Client: The target is an Rrf2 family transcriptional regulator from Bacillota: MLQEYFNGKGKIYSVTIMQFTMTTDYALRIVTYLSQKGDVVTTSQLSNELQIPMNYIPKIIKNLKNKKIIYAIEGVKGGYRLAKKPKSITLLDVILATETTMSFNKCLETNGTCSKNCQDSCAIRKILESLQNDMIHQLEKVTFSDLINKEFRDNI

The starting binder is: GPDSEELRRNFANLYYALWPIFAYMKGRRQRGLDGLRSDYARAESPSGPPLTPAERRQHQSDIRIGEMALAQAKANYDEARRKFLAAS

Folding the sequences together gives this model.
């Protein structure tokens, strides 16, 4: 995500670069499995069926709950389920929920070595913004309903 | 069991979807880096004003960021490819 900050008379940008990490992969696996099951799944089932170590699950679950992709059900028969239908959940939704990113900050420092010729059209900023927009467009086209379709790869 | 077979297929579908997307993103980042390098080469042209040391450092810094972005895009692409092959 591109964010702008001001520190007096200059702009500081924070631009993120998507990293396909183990945490992101596990989150994608969890949502795939919940889409396949269509029902409540326990933490033990997630760990055992998806080969995800138990110590990774709490953070992933927290991230997915915060973005309202999954819902927790309390009690003895509790667990997790999708909060939306698979057709309403995209690859982008899950990746953004758990994205581990590289951040780049560009700032104008009053006594630093930063170029005073940093114009509003900073070249690297525009490139990173364009790349972010490309990522959004590509990832939002694929739903988890598509992924659990038996014919998904046959149609490509 | 049957859930395991279906799940393996669905994971293969997942990584098959990601693999071309990350290939596209890698290509886009390569083109971005190529543009940054071209900009620097033009800025060093004898037909224009000389770069100040600050301007030179800015070009070099931008190129390093572009190189890091491309390296990450390559890592994403490689990882999706490996996971597809393992799932298929």
């Amino acid at each position: 995500m591109l964010q702008e900050y001001f520190n007096g008379k200059g702009k500081i940008y924070s631009v993120t670069i998507m990293q396909f990490t183990m945490t992101t992969d596990y989150a994608l696996r969890i949502v795939t499995y919940l889409s396949q099951k269509g029902d409540v799944v326990t933490t033990s089932q997630l760990s055992n069926e998806l080969q995800i170590p138990m110590n990774y699950i709490p953070k992933i679950i927290k991230n997915l709950k915060n973005k309202k992709i999954i819902y927790a059900i309390e009690g003895v028969k509790g667990g997790y389920r999708l909060a939306k239908k698979p057709k309403s959940i995209t690859l982008l939704d899950v990746i953004l929920a758990t994205e581990t990113t590289m951040s780049f900050n560009k700032c104008l420092e009053t006594n630093g070595t930063c170029s005073k010729n940093c114009q509003d059209s900073c070249a690297i900023r525009k490139i990173l913004e364009s790349l972010q927009n490309d990522m959004i467009h590509q990832l939002e086209k694929v739903t988890f309903s598509d992924l659990i379709n038996k014919e998904f790869r046959d149609n490509i | 069991g049957p859930d395991s077979e279906e799940l393996r297929r669905n994971f293969a579908n997942l990584y098959y979807a990601l693999w071309p997307i990350f290939a596209y993103m890698k290509g886009r980042r390569q083109r971005g880096l190529d543009g940054l390098r071209s900009d620097y080469a033009r800025a060093e042209s004898p037909s224009g004003p000389p770069l100040t040391p600050a301007e030179r450092r800015q070009h070099q810094s931008d190129i390093r960021i572009g190189e890091m972005a491309l390296a990450q895009a390559k890592a994403n692409y490689d990882e999706a490819r490996r996971k597809f092959l393992a799932a298929s």

Consultant: The structures and the effect of every swap come from computed predictions, not measurements.

Client: In the first trial, does Leu14→Gln + Glu79→Trp in the binder help or hurt?

Consultant: It is predicted to hurt badly. Gln14 keeps leucine's contacts with target Leu28 and Leu147 and adds a hydrogen bond to Thr32, while Trp79 lies against target Asp25 instead of Phe20. Binder Tyr15 also loses its hydrogen bond to target Arg29. A polar amide among leucines may be costly, but either swap could be responsible.

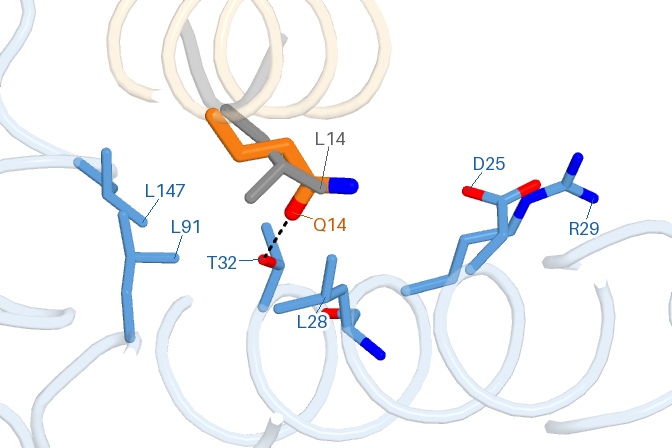
Leu14→Gln near target Leu28, Thr32 and Leu147, with the old side chain gray, the new one orange and target residues blue. Only one of the repeated predictions is pictured each time, with dashes for its possible hydrogen bonds; the text counts only contacts that most of the models share.

Client: Is Leu14→Phe + Tyr16→Phe worse at binding than the working design, our best so far?

Consultant: Yes, far worse in the prediction. Binder Tyr16 lay against target Arg153 and Ile156, but the variant has no reliable placement, so its contacts are unknown. I suspect a ring crowds the space Leu14 filled beside target Leu28.

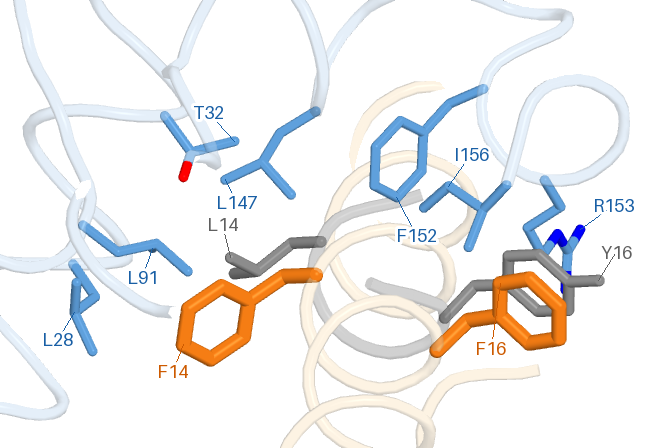
Leu14→Phe + Tyr16→Phe, with target Leu28, Leu147, Arg153 and Ile156.

Client: Does Leu18→Tyr + Met25→Lys do anything to binding?

Consultant: Yes, it is expected to weaken it greatly, and no convincing complex emerges. Binder Leu18 sat against target Phe20 and Leu91, and binder Met25 against target Leu131, Asp134 and Met135. Both sites are largely hydrophobic, so a bulky phenol at one or a charge at the other could be disruptive.

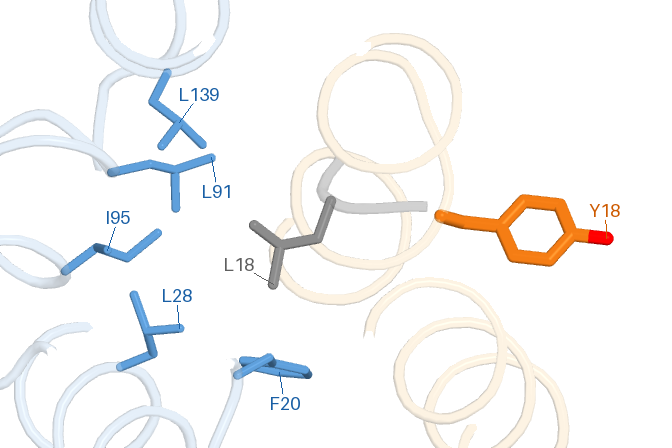
Leu18→Tyr laid onto the earlier design's pose, with target Phe20, Leu28 and Leu91.

Client: Does Tyr24→Phe + Asn76→Leu help or hurt?

Consultant: It hurts the modelled binding severely, and the binder shifts. Phe24 loses tyrosine's hold on target Asp134 and Gln138, perhaps because that polar pair favors a polar partner. Leu76 still touches target Phe20 but cannot make asparagine's hydrogen bonds to the backbone of target Met18 and Phe20. The two effects can't be separated.

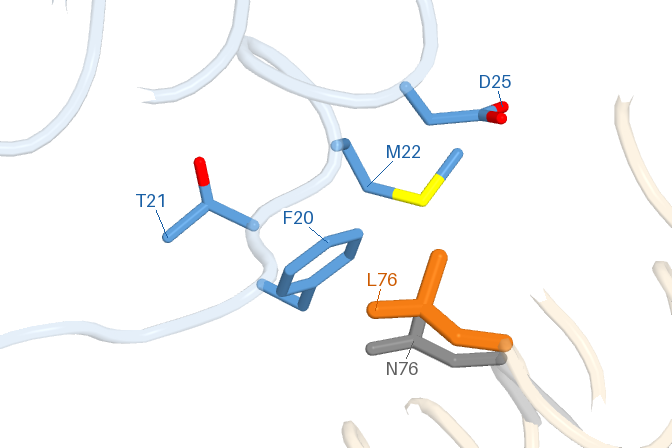
Asn76→Leu, with the old binder laid onto the new pose, near target Phe20 and Asp25.

Client: Is Leu14→Trp + Gln72→Tyr worse than the working design?

Consultant: Yes, much worse by prediction, with no dependable binding position. Binder Gln72 had touched target Ile17 and hydrogen-bonded to Gln19. Every replacement of binder Leu14 so far has accompanied a steep drop, suggesting a snug hydrophobic site, though each came with a second swap.

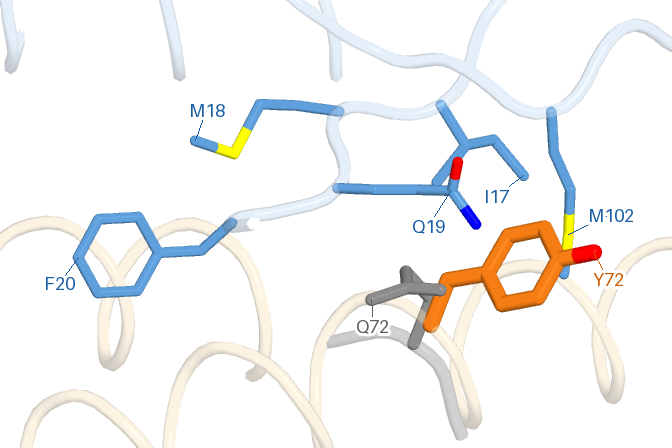
Gln72→Tyr laid onto the earlier design's pose, with target Ile17, Met18 and Gln19.

Client: Does Pro20→Arg + Gly48→Ala affect binding at all?

Consultant: Yes, it strengthens predicted binding, and both swaps enter the working design. Neither position touches the target consistently before or after, and binder Asp62 even loses its salt bridge to target Lys106, so contacts don't explain the gain. Removing a proline may steady the binder's first helix, and alanine may stiffen the loop.

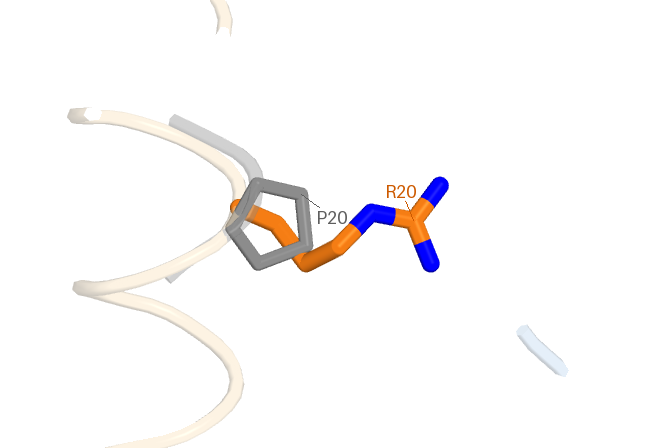
Pro20→Arg, with no target residue close enough to be drawn.

Client: Does Gln58→Ser + Asn76→Phe help or hurt?

Consultant: Neither, as computed, so the working design stays. Binder position 58 has no lasting contact either way. Phe76 trades the backbone hydrogen bonds for packing against target Met18, Gln19, Phe20, Phe104 and Met135. The binder shifts, and its Tyr15 and Leu18 leave target Phe20. The ring's broad contact may offset those losses.

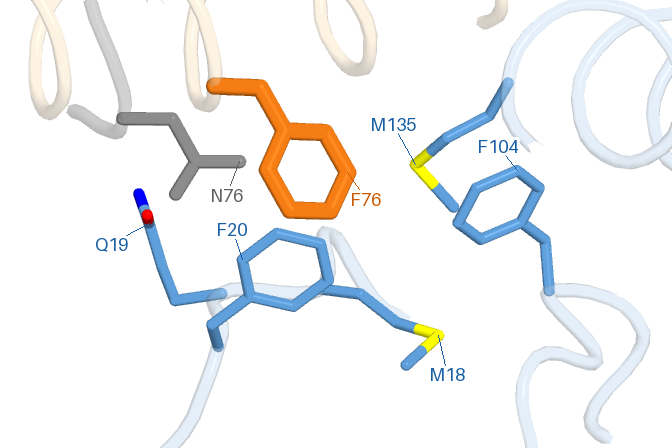
Asn76→Phe among target Met18, Gln19, Phe20, Phe104 and Met135.

Client: Is Asn10→Glu + Leu18→Val worse than the working design?

Consultant: Yes, it is predicted to be worse. Glu10 stays against target Gln36 and Ile148 but lacks asparagine's hydrogen bond to Gln36, which also loses contacts with binder Asp3, Glu6 and Leu7. Val18 still reaches target Phe20 and touches Leu91. The cost might be a charge beside target Ile148, or valine's poorer fit in a helix.

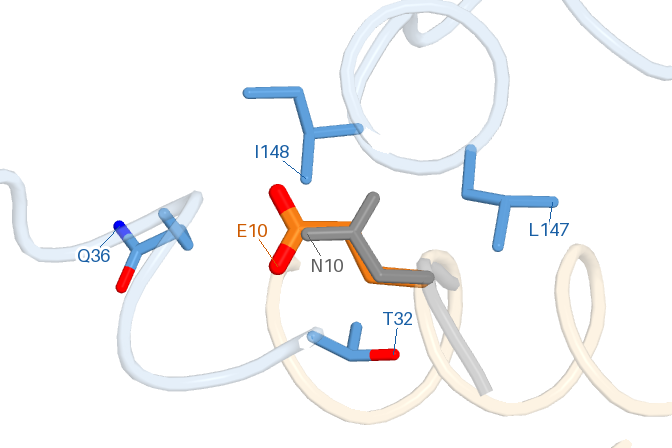
Asn10→Glu near target Thr32, Gln36 and Ile148.

Client: Does Tyr24→His + Met68→Arg do anything to binding?

Consultant: Not really, the prediction is neutral and neither is kept. His24 preserves tyrosine's packing on target Asp134 and Gln138 and adds a hydrogen bond to Asp134, so a smaller polar ring seems acceptable. Binder position 68 makes no regular contact with either side chain.

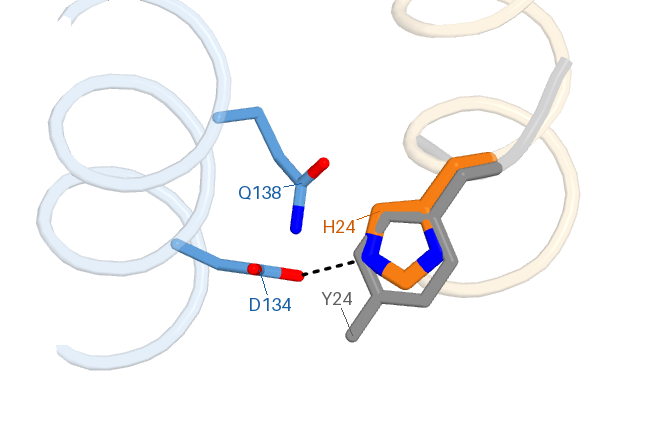
Tyr24→His beside target Asp134 and Gln138.

Client: Does Asp3→Asn + Ala17→Ser help or hurt?

Consultant: Neither, in the models. Asn3 gives up aspartate's salt bridge to target Lys37 and only grazes Gln36, suggesting that this end of the helix contributes little. Ser17, nearly as small as alanine, still rests on target Phe152.

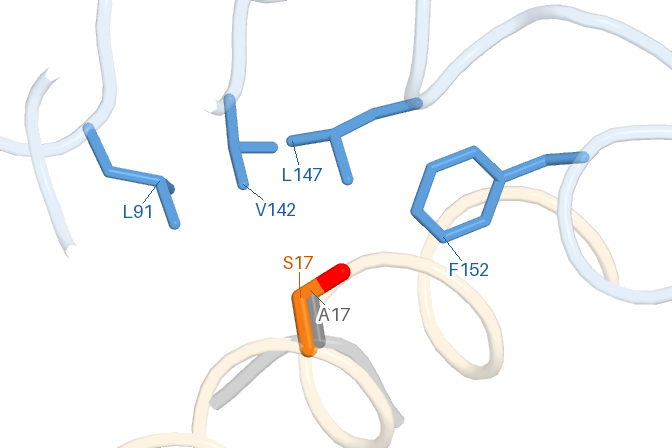
Ala17→Ser near target Leu91, Val142, Leu147 and Phe152.

Client: Is Tyr24→Arg + Arg29→Met worse than the working design?

Consultant: No, its predicted binding is better, and both swaps are carried forward. Arg24 keeps the packing on target Asp134 and Gln138 and adds a salt bridge to Asp134, which binder Arg28 also pairs with. Binder Arg29 had lain against target Ile17 and Leu131, whereas Met29 meets Ile127 and Leu131. Charge now faces charge and a nonpolar chain faces a nonpolar patch, so either or both may explain the gain.

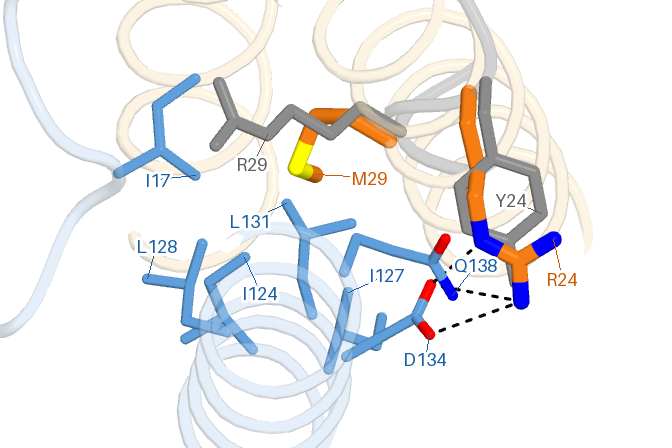
Tyr24→Arg + Arg29→Met, with target Ile127, Leu131, Asp134 and Gln138.

Client: Does Arg20→Lys + Gln72→Arg change binding at all?

Consultant: Not really, it is modelled as neutral. In the working design, binder Arg20 now touches target Ile156, and lysine loses that contact. Arg72 keeps glutamine's packing on target Ile17 and Gln19 and adds hydrogen bonds to Thr16 and the Ile17 backbone. Extra bonds bring no net gain here.

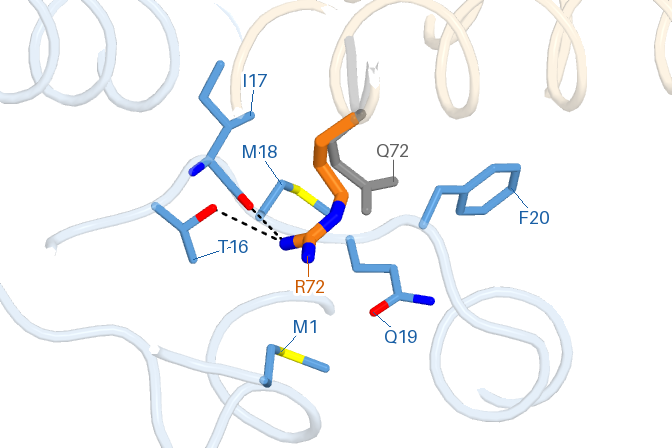
Gln72→Arg near target Thr16, Ile17 and Gln19.

Client: Does Asn10→Ala + Lys83→Gln help or hurt?

Consultant: Neither is expected. Gln83 replaces lysine's salt bridge to target Asp25 with a hydrogen bond and leaves Phe20, but also removes a positive charge near target Arg29, possibly an even trade. Ala10 still touches target Ile148. The same contacts with target Gln36 disappear as in the Glu10 trial, so their loss alone probably doesn't explain that earlier drop.

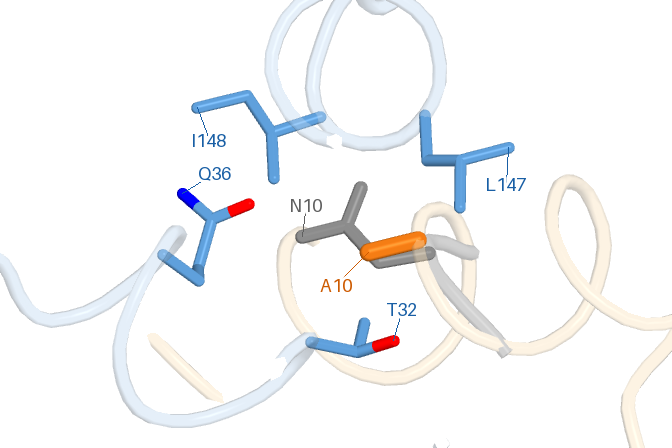
Asn10→Ala near target Gln36, Leu147 and Ile148.

Client: Is Ser4→Asp + Ala12→Thr worse than the working design?

Consultant: No, they're comparable in predicted binding. Binder Ser4 had no stable contact, while Asp4 brings a negative charge near target Glu49. Thr12 packs against target Arg153, which alanine only brushed, but binder Phe84 loses its contact there. These and other small shifts may cancel.

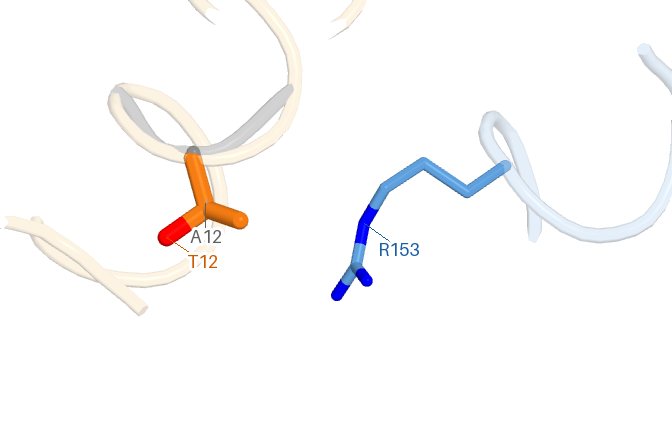
Ala12→Thr beside target Arg153.

Client: Does Tyr16→Phe + Arg28→Lys do anything to binding?

Consultant: Not really, the computed effect is neutral. Lys28 loses arginine's hydrogen bond to target Ser130 but keeps the Asp134 salt bridge and the packing on Leu131. Phe16 lies against target Arg153 and Ile156 as tyrosine did, so the hydroxyl looks dispensable. That points to Phe14 as the likelier problem in the second trial.

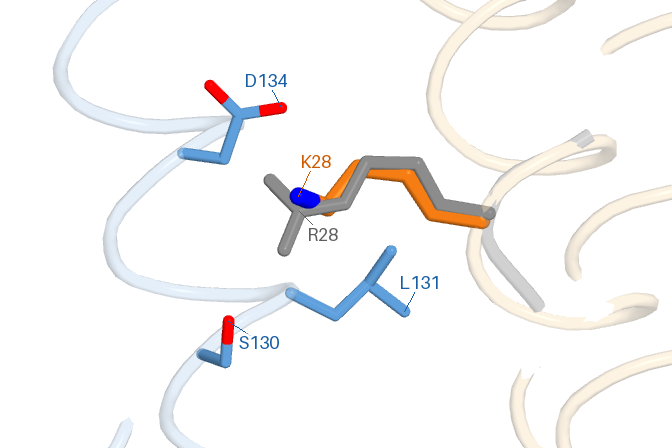
Arg28→Lys with target Ser130, Leu131 and Asp134.

Client: Does Met25→Phe + Met29→Leu help or hurt?

Consultant: Neither, according to the prediction. Phe25 keeps target Leu131 and Met135, trading Asp134 for Ile17. Leu29 keeps target Leu131, trading Ile127 for Leu128. This patch seems to accept different hydrophobic shapes.

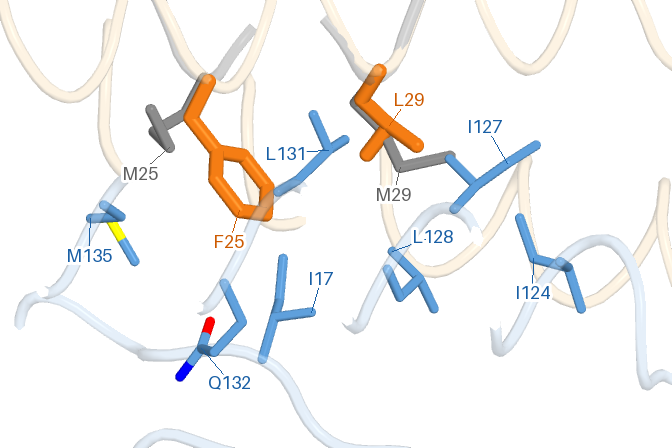
Met25→Phe + Met29→Leu among target Ile17, Ile127, Leu128, Leu131 and Met135.

Client: Which design comes out best overall?

Consultant: The one carrying Pro20→Arg + Gly48→Ala + Tyr24→Arg + Arg29→Met. It is predicted to bind far better than the start, with a confidently modelled interface. Its sequence is: GPDSEELRRNFANLYYALWRIFARMKGRMQRGLDGLRSDYARAESPSAPPLTPAERRQHQSDIRIGEMALAQAKANYDEARRKFLAAS

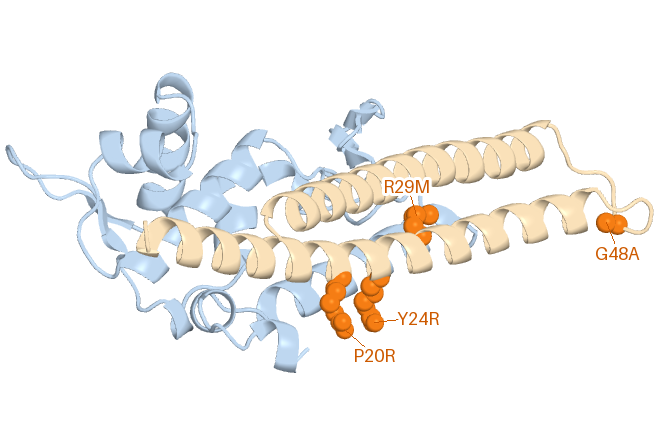
The whole final complex, with the target pale blue, the binder pale orange and side chains that differ from the start as orange spheres.

Client: So what does this target want from a binder?

Consultant: The predictions favor a long first helix with a hydrophobic face. Binder Leu14 meets target Leu28, binder Leu18 and Phe22 meet target Phe20, and binder Met25 and Met29 cover the patch around target Leu131. Positions 14 and 18 fare best as leucine, while 25 and 29 also take other nonpolar side chains. Binder positions 24 and 28 suit positive charges facing target Asp134, position 16 an aromatic ring, and position 17 a small residue.

Hydrogen bonds from binder Asn13 to the backbone of target Leu147 and Asn149, and from binder Tyr15 to target Asp25 and Arg29, persist in the best design, though neither position was varied. On the second helix, position 76 appears to need either asparagine's backbone hydrogen bonds or phenylalanine's broad packing.

The predictions argue against polar or aromatic residues at binder position 14, tyrosine at 18, lysine at 25, phenylalanine at 24 and leucine at 76, and less strongly against glutamate at 10, valine at 18 and proline at 20. Every swap was tried in a pair, so each of these preferences remains an inference.